Our target was an EthD domain-containing protein, with this sequence: MTVNATVLYPTEADATFDLDYYLKTHMPLVSKNWSKYGLKSWQVIQYQTAPDGSKPYNIGALLTWESADGLKNALAGEEAATVFGDVPNFSNKSPIFIAGDIVGTS

Our starting binder was a nanobody of 118 residues: QVQLQESGGGLVQAGGSLRLSCTTSGFTNDWALYSWFRQAPGEEREFVGRIFSLFDATRYADSVKGRFTISRDNAKNTFYLQMNSLKTEDTAVYYCAALVLMYGETYWGQGTQVTVSS

Computed backbone of the complex, before any changes:
């Protein structure tokens, strides 16, 4: 069963995020290191301010994996240190990381 | 300032058990890859095991798989190495380490001696 991993970077007064680095360097690094574990695709989202004026997250990444086992193997693999160790190069804030089964599509 | 402190080392007979602790400070409840390494005299430092708090993903060196277990207690800012069925070849200085995402660096403890006698 395919799964989604979602990574969310918060909107905070002192938060910084280098989107160009993220798109041109970090996400290709992620693909290079994790495709062997079943990472199929990713999408990066730059969020808008909500109608109520709030913006809890600035940037999100949606990662589609072939299986939950593939995601777990990637997180347990040696490459995880490289992927997560790259975060300070584009963000000064820790992301939120959540995952779940894709239970519907169109 | 990030600090890691090992404890729980000592002398134990072969076949016995020992639990090491690593207390962390100087960073908040953040993403960190928590690892144990060891170094015997005259040898290079070798990987023992790692835990990533996301989904409890763990990995162990083949030489310790099935005998050693890593766990975390987030409330105490501590992670552990439970060592069972100890062998004389497990004798080494054990180091804890954390790769702290916010700082992009790996921080090391000072080491604790484990001696396994026959």
């Amino acid at each position: 069963m395919t799964v989604n991993a979602t990574v969310l970077y918060p909107t905070e007064a002192d938060a910084t995020f280098d989107l160009d680095y993220y798109l041109k360097t970090h996400m290709p690094l992620v693909s290079k290191n994790w495709s062997k574990y079943g990472l199929k695709s990713w999408q990066v989202i730059q969020y808008q301010t909500a109608p109520d004026g709030s913006k809890p997250y600035n940037i999100g990444a949606l990662l589609t994996w072939e299986s939950a086992d593939g995601l777990k193997n990637a997180l347990a693999g040696e490459e995880a240190a490289t992927v997560f160790g790259d975060v300070p190069n584009f963000s000064n804030k820790s992301p939120i990381f959540i995952a779940g089964d894709i239970v519907g599509t169109s | 300032q990030v600090q890691l402190q090992e404890s729980g080392g000592g002398l134990v007979q072969a076949g016995g058990s020992l639990r090491l602790s690593c207390t962390t400070s100087g960073f908040t409840n953040d993403w960190a890859l928590y690892s144990w390494f060891r170094q015997a005299p005259g040898e290079e430092r070798e990987f023992v095991g790692r835990i990533f708090s996301l989904f409890d993903a763990t990995r162990y060196a083949d030489s310790v798989k099935g005998r050693f277990t890593i766990s975390r207690d987030n409330a105490k800012n501590t992670f552990y190495l439970q060592m069972n069925s100890l062998k004389t070849e497990d004798t080494a200085v054990y180091y804890c380490a954390a790769l702290v995402l916010m700082y992009g660096e790996t921080y090391w403890g000072q080491g604790t001696q484990v001696t396994v006698s026959s």

The site ran from a helical stretch of the target, carrying Leu75, Ala80, Ala81 and Phe84, through a loop from Asn92 to Pro95, and onto a strand bearing Phe97 and Ala99. The nanobody met this largely hydrophobic surface with all three of its binding loops, CDR1, CDR2 and CDR3. I'll number residues sequentially along each chain, without an antibody numbering scheme. Every structure and every verdict on binding came from prediction, and nothing was measured. Each round began from the best design so far, which I'll call the parent sequence.

## Round 1: Position 100

According to the prediction, the variant with aspartate in place of Val100, in CDR3, bound worse than the parent sequence. The valine had no stable contact with the target, and the variant could not be placed reliably, so the contacts don't explain the loss. Valine stayed.

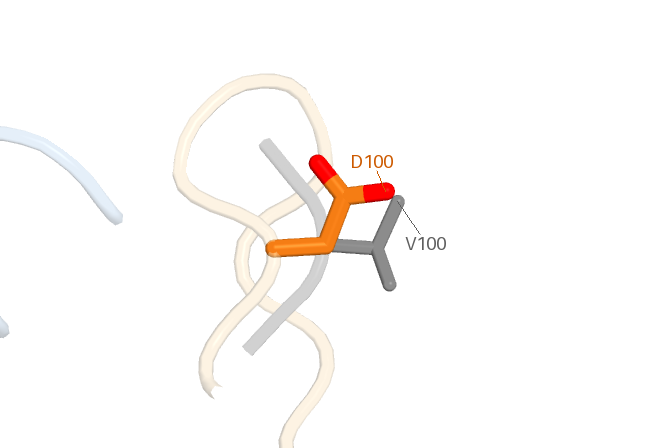
Aspartate (orange) in place of Val100 (gray), with no target residue, otherwise shown in blue, near enough to draw. These views use one predicted model apiece and draw its polar contacts as dashes; a bond that most other predictions lack is treated as absent in the text.

## Round 2: Position 99

With glutamine in place of Leu99, next door in CDR3, the binder showed a loss in predicted affinity. The leucine had rested against the target's Ala81, while the variant gave no dependable structure. Glutamine may have suited that small nonpolar contact less well, and it was dropped.

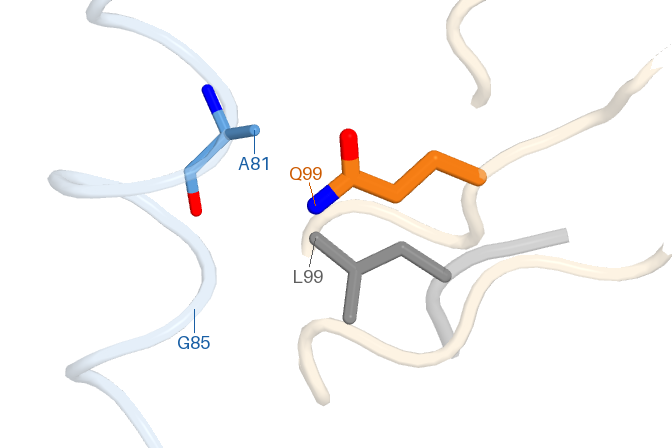
Glutamine in place of Leu99, near target residues Ala81 and Gly85.

## Round 3: Position 31

Next, tyrosine in place of Trp31, in CDR1: this seemed to help modelled binding. The tryptophan had lain across the target's Phe84, Pro95 and Phe97, and the tyrosine kept only Phe97. Elsewhere, binder Arg50 settled against target Ala76 and binder Leu54 against target Leu75, while binder Phe55 left target Phe97. The smaller ring perhaps let CDR2 sit more comfortably on the helix. Tyr31 joined the parent sequence.

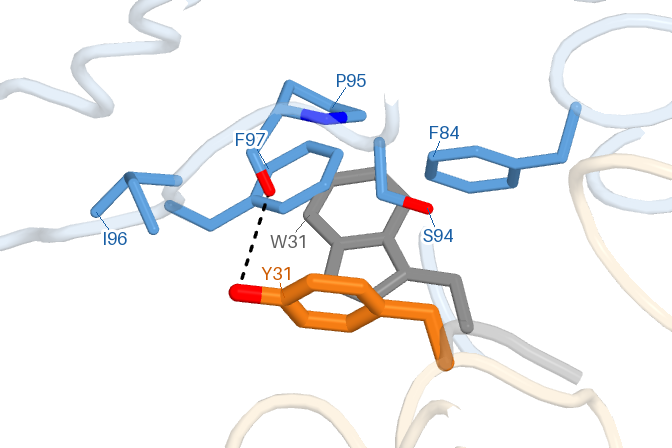
Tyrosine in place of Trp31, with target residues including Phe84, Pro95 and Phe97.

## Round 4: Position 50

For serine in place of Arg50, in CDR2, the computation gave weaker binding. The arginine had donated hydrogen bonds to the target's backbone at Ala76 and Gly77. There was no trustworthy model of the variant, but serine was probably too short to reach that far. Arginine remained.

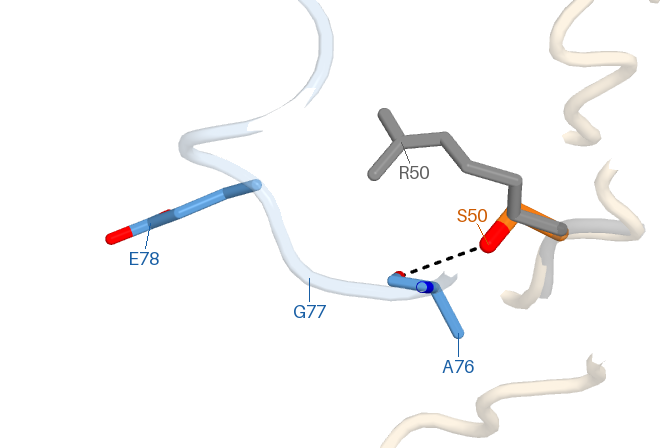
Serine in place of Arg50, beside the target's Ala76, Gly77 and Glu78.

## Round 5: Position 59

Introduced into CDR2, histidine in place of Arg59 produced essentially no change in predicted binding. In this parent sequence, the arginine touched the target's Ala76 and Gly77. Histidine kept the Ala76 contact, and the binder's Ala57 joined it there, possibly making up the difference. The mutation was not carried forward.

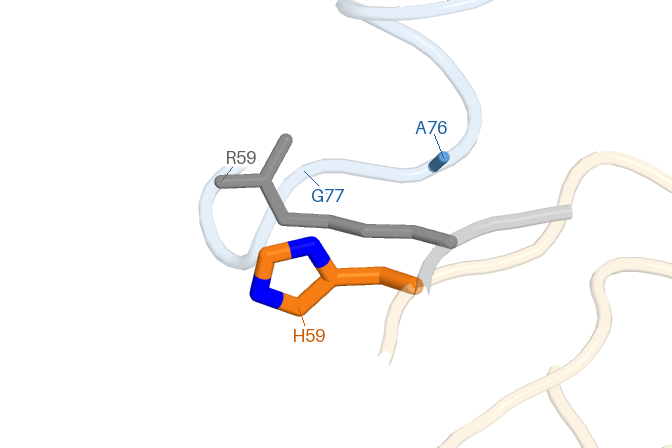
Histidine in place of Arg59, next to target residues Ala76 and Gly77.

## Round 6: Position 33

The variant with tyrosine in place of Leu33, in CDR1, was predicted to bind about as well as the parent sequence. Leucine had touched the target's Ala80 and Phe84. Tyrosine kept Ala80 but exchanged Phe84 for a hydrogen bond to the backbone of target Leu75, and binder Arg50 stopped leaning on target Ala76. It looked like an even trade, and leucine stayed.

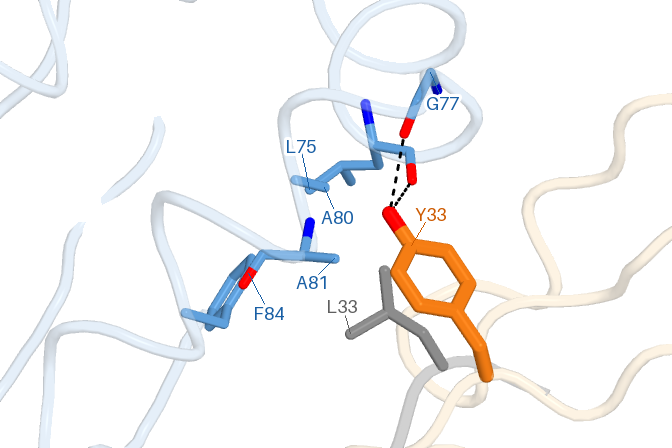
Tyrosine in place of Leu33, with target residues including Leu75, Ala80 and Phe84.

## Round 7: Position 52

With tyrosine in place of Phe52, in CDR2, computed affinity fell. The phenylalanine had sat against the target's Leu75 and Phe84, and the variant found no convincing position on the target. Tyrosine adds only a hydroxyl, but that needs room and is costly to remove from water, either of which could have mattered here. The parent sequence stood.

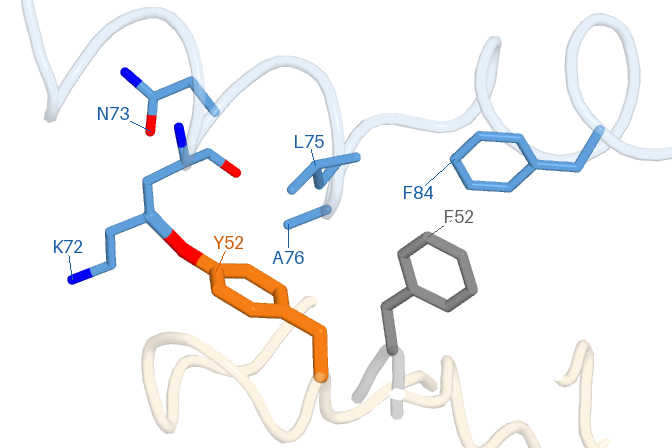
Tyrosine in place of Phe52, with the target's Leu75, Ala76 and Phe84 among the residues drawn.

## Round 8: Positions 52, 57 and 102

Then came leucine in place of Phe52, tryptophan in place of Ala57 and tryptophan in place of Met102: together they seemed to hurt predicted binding badly. In CDR2, Phe52 had touched the target's Leu75 and Phe84, and Ala57 the target's Lys72. In CDR3, Met102 had lain along the target loop from Asn92 to Ser94.

The new complex was too uncertain to read. The bulky tryptophans may have crowded the interface, but we can't blame any one mutation. None was kept.

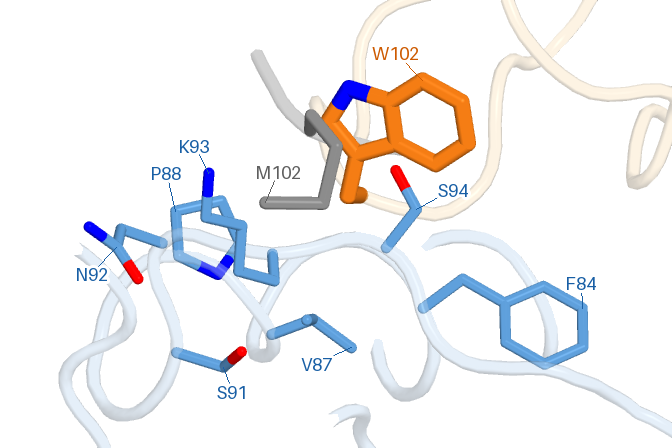
Tryptophan in place of Met102, near target residues including Phe84, Val87, Pro88 and Ser94.

## Round 9: Position 104

The computation for tyrosine in place of Gly104, in CDR3, gave far weaker binding. The glycine had only grazed the target's Gly85 and Pro88, and no reliable arrangement emerged for the variant. There may have been no room for a ring, or the loop may have needed a backbone shape that glycine adopts easily. Glycine stayed.

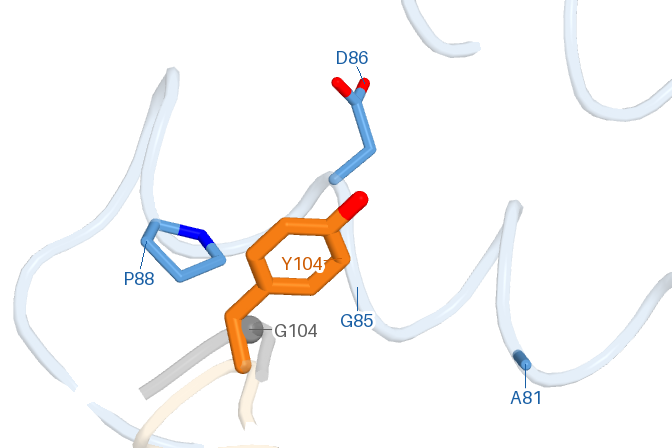
Tyrosine in place of Gly104, by the target's Ala81, Gly85, Asp86 and Pro88.

## Round 10: Position 102

Put into the parent sequence, glutamine in place of Met102 produced a loss in modelled binding. The methionine had run along the target's Asn92, Lys93 and Ser94, and where the glutamine sat was unclear. The two are similar in length, so I suspect the polar amide was the difficulty. The mutation was set aside.

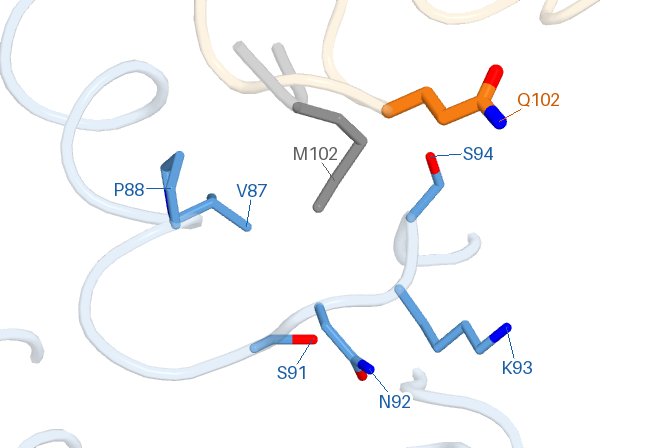
Glutamine in place of Met102, with target residues including Asn92, Lys93 and Ser94.

## Round 11: Position 55

According to the prediction, the variant with serine in place of Phe55, in CDR2, bound far worse. The ring had bridged the target's helix at Leu75 and its strand at Ile98 and Ala99. The variant's placement was uncertain, but a small polar side chain presumably left that hydrophobic surface uncovered. Serine was discarded.

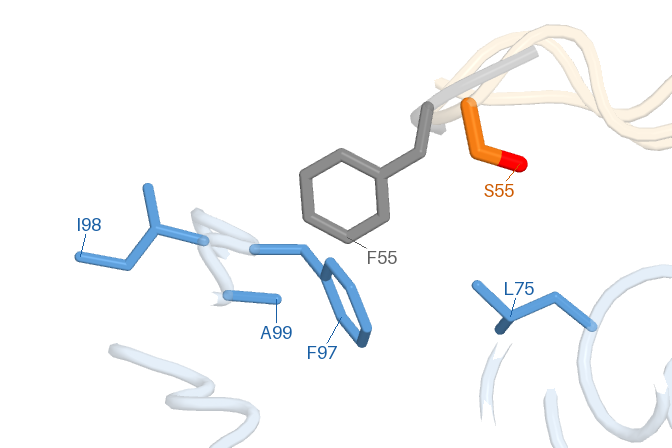
Serine in place of Phe55, facing target residues Leu75, Phe97, Ile98 and Ala99.

## Round 12: Positions 55, 99 and 102

With leucine in place of Phe55, lysine in place of Leu99 and isoleucine in place of Met102, the binder showed a gain in predicted affinity. In CDR2, Leu55 gave up the target's Ile98 and Ala99 for Leu71 and Lys72 on the helix, keeping Leu75. In CDR3, Lys99 only brushed the target's Ala81, where leucine had rested. Ile102 kept the target's Ser94 but traded Asn92 and Lys93 for Phe84, Val87 and Pro88, natural partners for a branched hydrocarbon.

Elsewhere, binder Tyr31 picked up target Phe84 and Pro95, and binder Leu54 also reached Phe84. The binder's Leu33, Arg50 and Leu101 lost packing against the target's Ala80, Ala76 and Val87, respectively. A better hydrophobic fit is a plausible reading, though no single mutation can take the credit. All three entered the parent sequence.

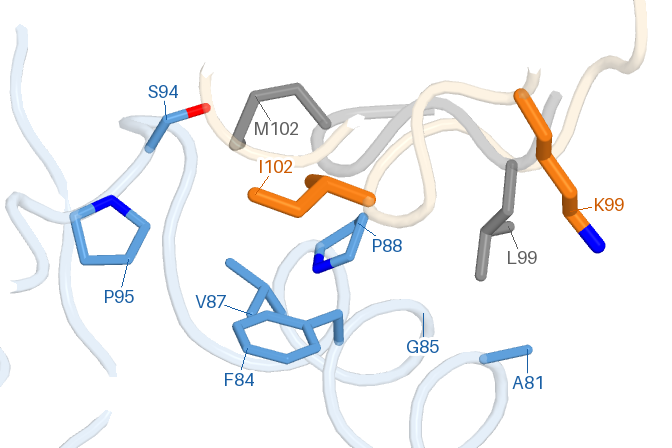
Isoleucine in place of Met102 and lysine in place of Leu99, with target residues including Ala81, Phe84, Val87 and Pro88.

## Round 13: Position 100

Back to aspartate in place of Val100: this time it seemed to help computed binding. Neither side chain held a lasting contact with the target, so again the contacts offered no explanation. Unlike in round 1, the aspartate had the binder's Lys99 beside it, and the opposite charges might have steadied CDR3, although other positions had changed too. Asp100 was carried forward.

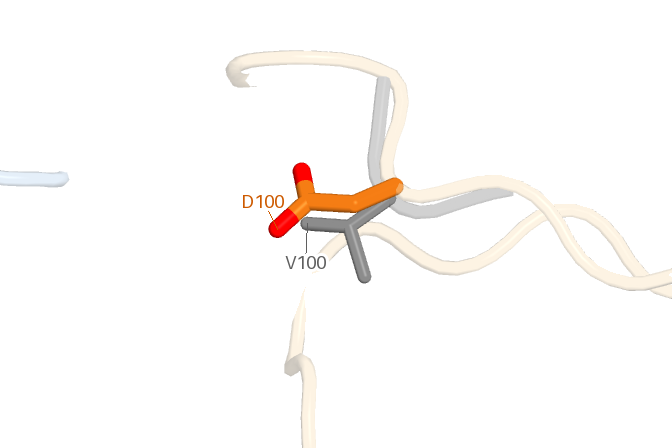
Aspartate in place of Val100, with no target residue close enough to appear.

## Round 14: Position 29

For serine in place of Asn29, in CDR1, the computed result was tighter binding. Neither residue engaged the target consistently. Binder Tyr103 gained a hydrogen bond to target Ser94, while binder Tyr31 and Arg50 lost theirs to the target backbone at Phe97 and Gly77, respectively. That exchange doesn't clearly explain the gain, which may have come through loop shape. Ser29 was kept.

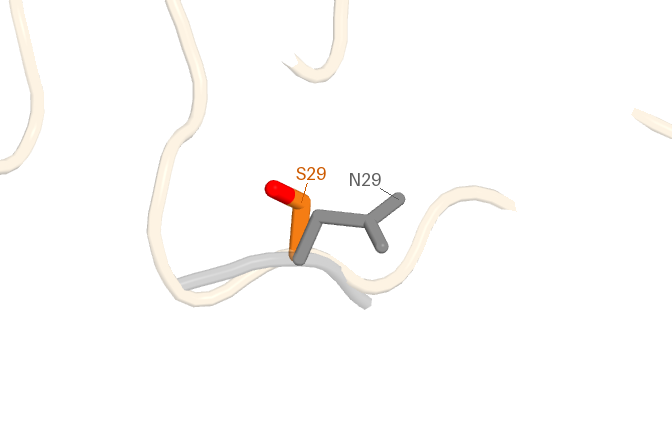
Serine in place of Asn29, with no target residue within drawing range.

## Round 15: Position 52

Introduced into this newer parent sequence, tyrosine in place of Phe52 produced a large loss in predicted binding. The ring kept the target's Leu75, added Ala76 and Ala80, and hydrogen-bonded to the backbone of Gly77, but it left Phe84. Binder Tyr31 regained its bond to target Phe97, binder Leu101 lost target Ala80, and binder Tyr103 touched target Ser94 without its hydrogen bond.

Accommodating the hydroxyl may have displaced the ring and disturbed the wider fit, so a new hydrogen bond was no guarantee of improvement. Phenylalanine stayed.

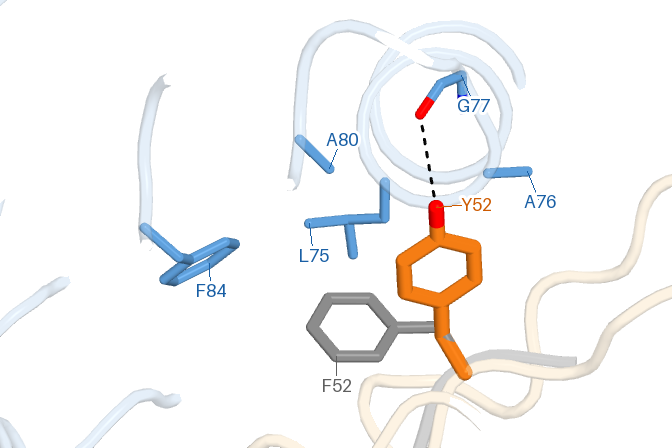
Tyrosine in place of Phe52, among the target's Leu75, Ala76, Gly77, Ala80 and Phe84.

## Round 16: Positions 31, 54 and 102

The variant with phenylalanine in place of Tyr31, isoleucine in place of Leu54 and leucine in place of Ile102 was predicted to bind far worse. Phe31 added a contact with target Phe97 but lost tyrosine's hydrogen bond to the backbone of target Pro95. Ile54 no longer reached target Phe84, and Leu102 exchanged the target's Pro88 and Pro95 for Ser94.

The binder's Arg50 and Tyr103 gained hydrogen bonds to the target backbone, while its Leu55, Ala57 and Leu101 each lost some packing. These conservative mutations apparently added up to a poorer fit, though their effects can't be separated. All were dropped.

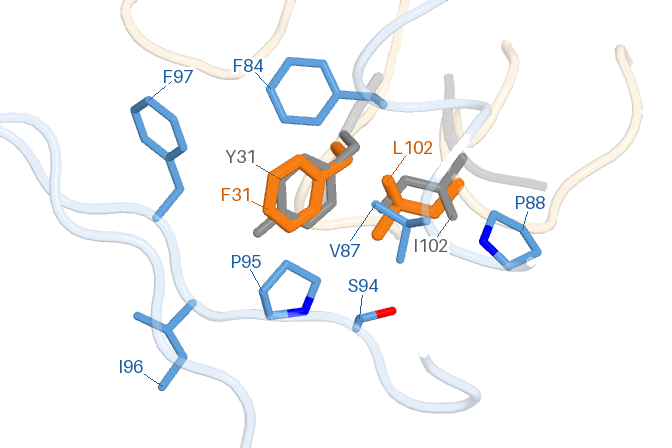
Leucine in place of Ile102 and phenylalanine in place of Tyr31, with target residues including Phe84, Pro88, Pro95 and Phe97.

## Round 17: Position 52

With glycine in place of Phe52, predicted affinity stayed about level with the parent sequence. The ring's contacts with the target's Leu75 and Phe84 vanished, and binder Ala57 came away from target Leu75 and Ala76. The contacts don't explain why this cost so little. The ring was apparently dispensable, which suggests that tyrosine's trouble lay in what it added. Phe52 was retained.

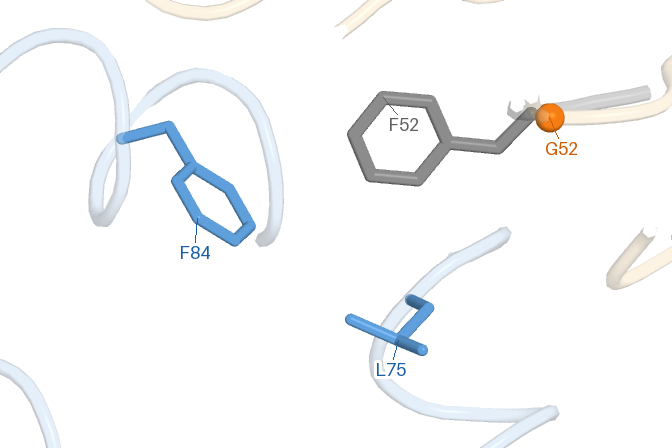
Glycine in place of Phe52, opposite target residues Leu75 and Phe84.

## Round 18: Position 102

Now valine in place of Ile102, in CDR3: this seemed to hurt modelled binding severely. Valine still touched the target's Phe84, Val87 and Pro88 but fell short of Pro95. Binder Leu55 lost target Phe97, and binder Tyr103 moved its hydrogen bond from target Ser94 to the backbone of Ser91. One carbon fewer may have left this hydrophobic patch underfilled. Isoleucine stayed.

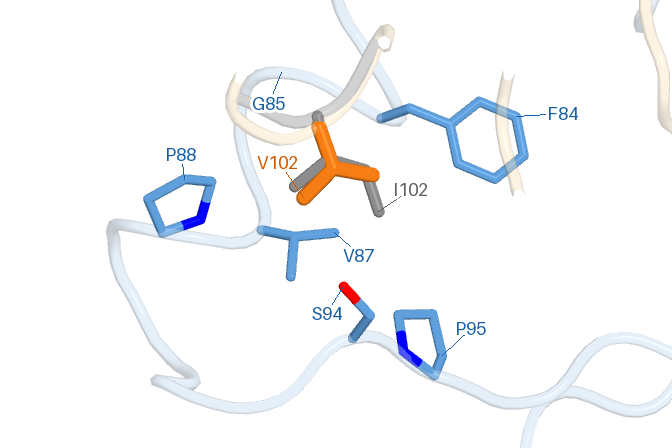
Valine in place of Ile102, with target residues including Phe84, Val87, Pro88 and Pro95.

## What this target wanted

The best design overall came from round 14, with this sequence: QVQLQESGGGLVQAGGSLRLSCTTSGFTSDYALYSWFRQAPGEEREFVGRIFSLLDATRYADSVKGRFTISRDNAKNTFYLQMNSLKTEDTAVYYCAAKDLIYGETYWGQGTQVTVSS

It carried Ser29, Tyr31, Leu55, Lys99, Asp100 and Ile102, and was predicted to bind far better than the starting nanobody, with a confidently modelled interface.

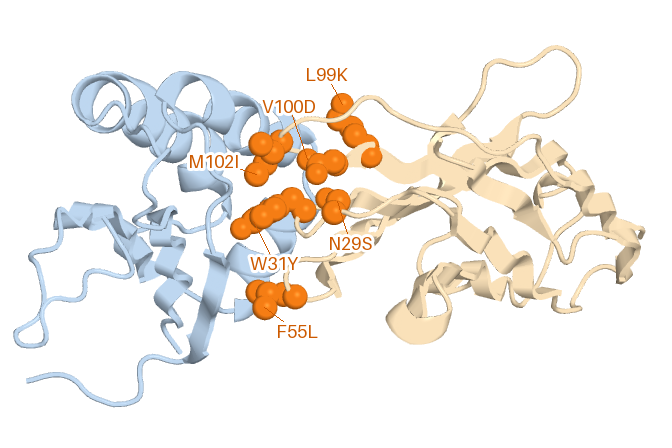
The final complex, with the target in pale blue, the binder in pale orange and the side chains that differ from the start as orange spheres.

The predictions favored closely fitted hydrophobic side chains. In CDR2, Leu54 and Leu55 covered the target's Leu75 and Phe97. In CDR3, Leu101 and Ile102 gathered around the target's Phe84, with the isoleucine also reaching Val87, Pro88 and Pro95. At binder position 31, tyrosine was preferred to tryptophan, and it ended up offering both a ring and a hydrogen bond to the target backbone.

Around that core, the predictions favored keeping Arg50 for its reach to the backbone of target Ala76. Binder Tyr103 bonded to target Ser94, and binder Arg59 formed a salt bridge with target Glu78, though histidine had served about as well earlier. Ser29 and Asp100 helped without steady contacts, the aspartate only in the later parent sequence.

And the predictions argued against serine at binder positions 50 and 55, glutamine at 99, glutamine or valine at 102, and tyrosine in place of Gly104. They also disfavored tyrosine at 52, even though that position could do without a side chain altogether.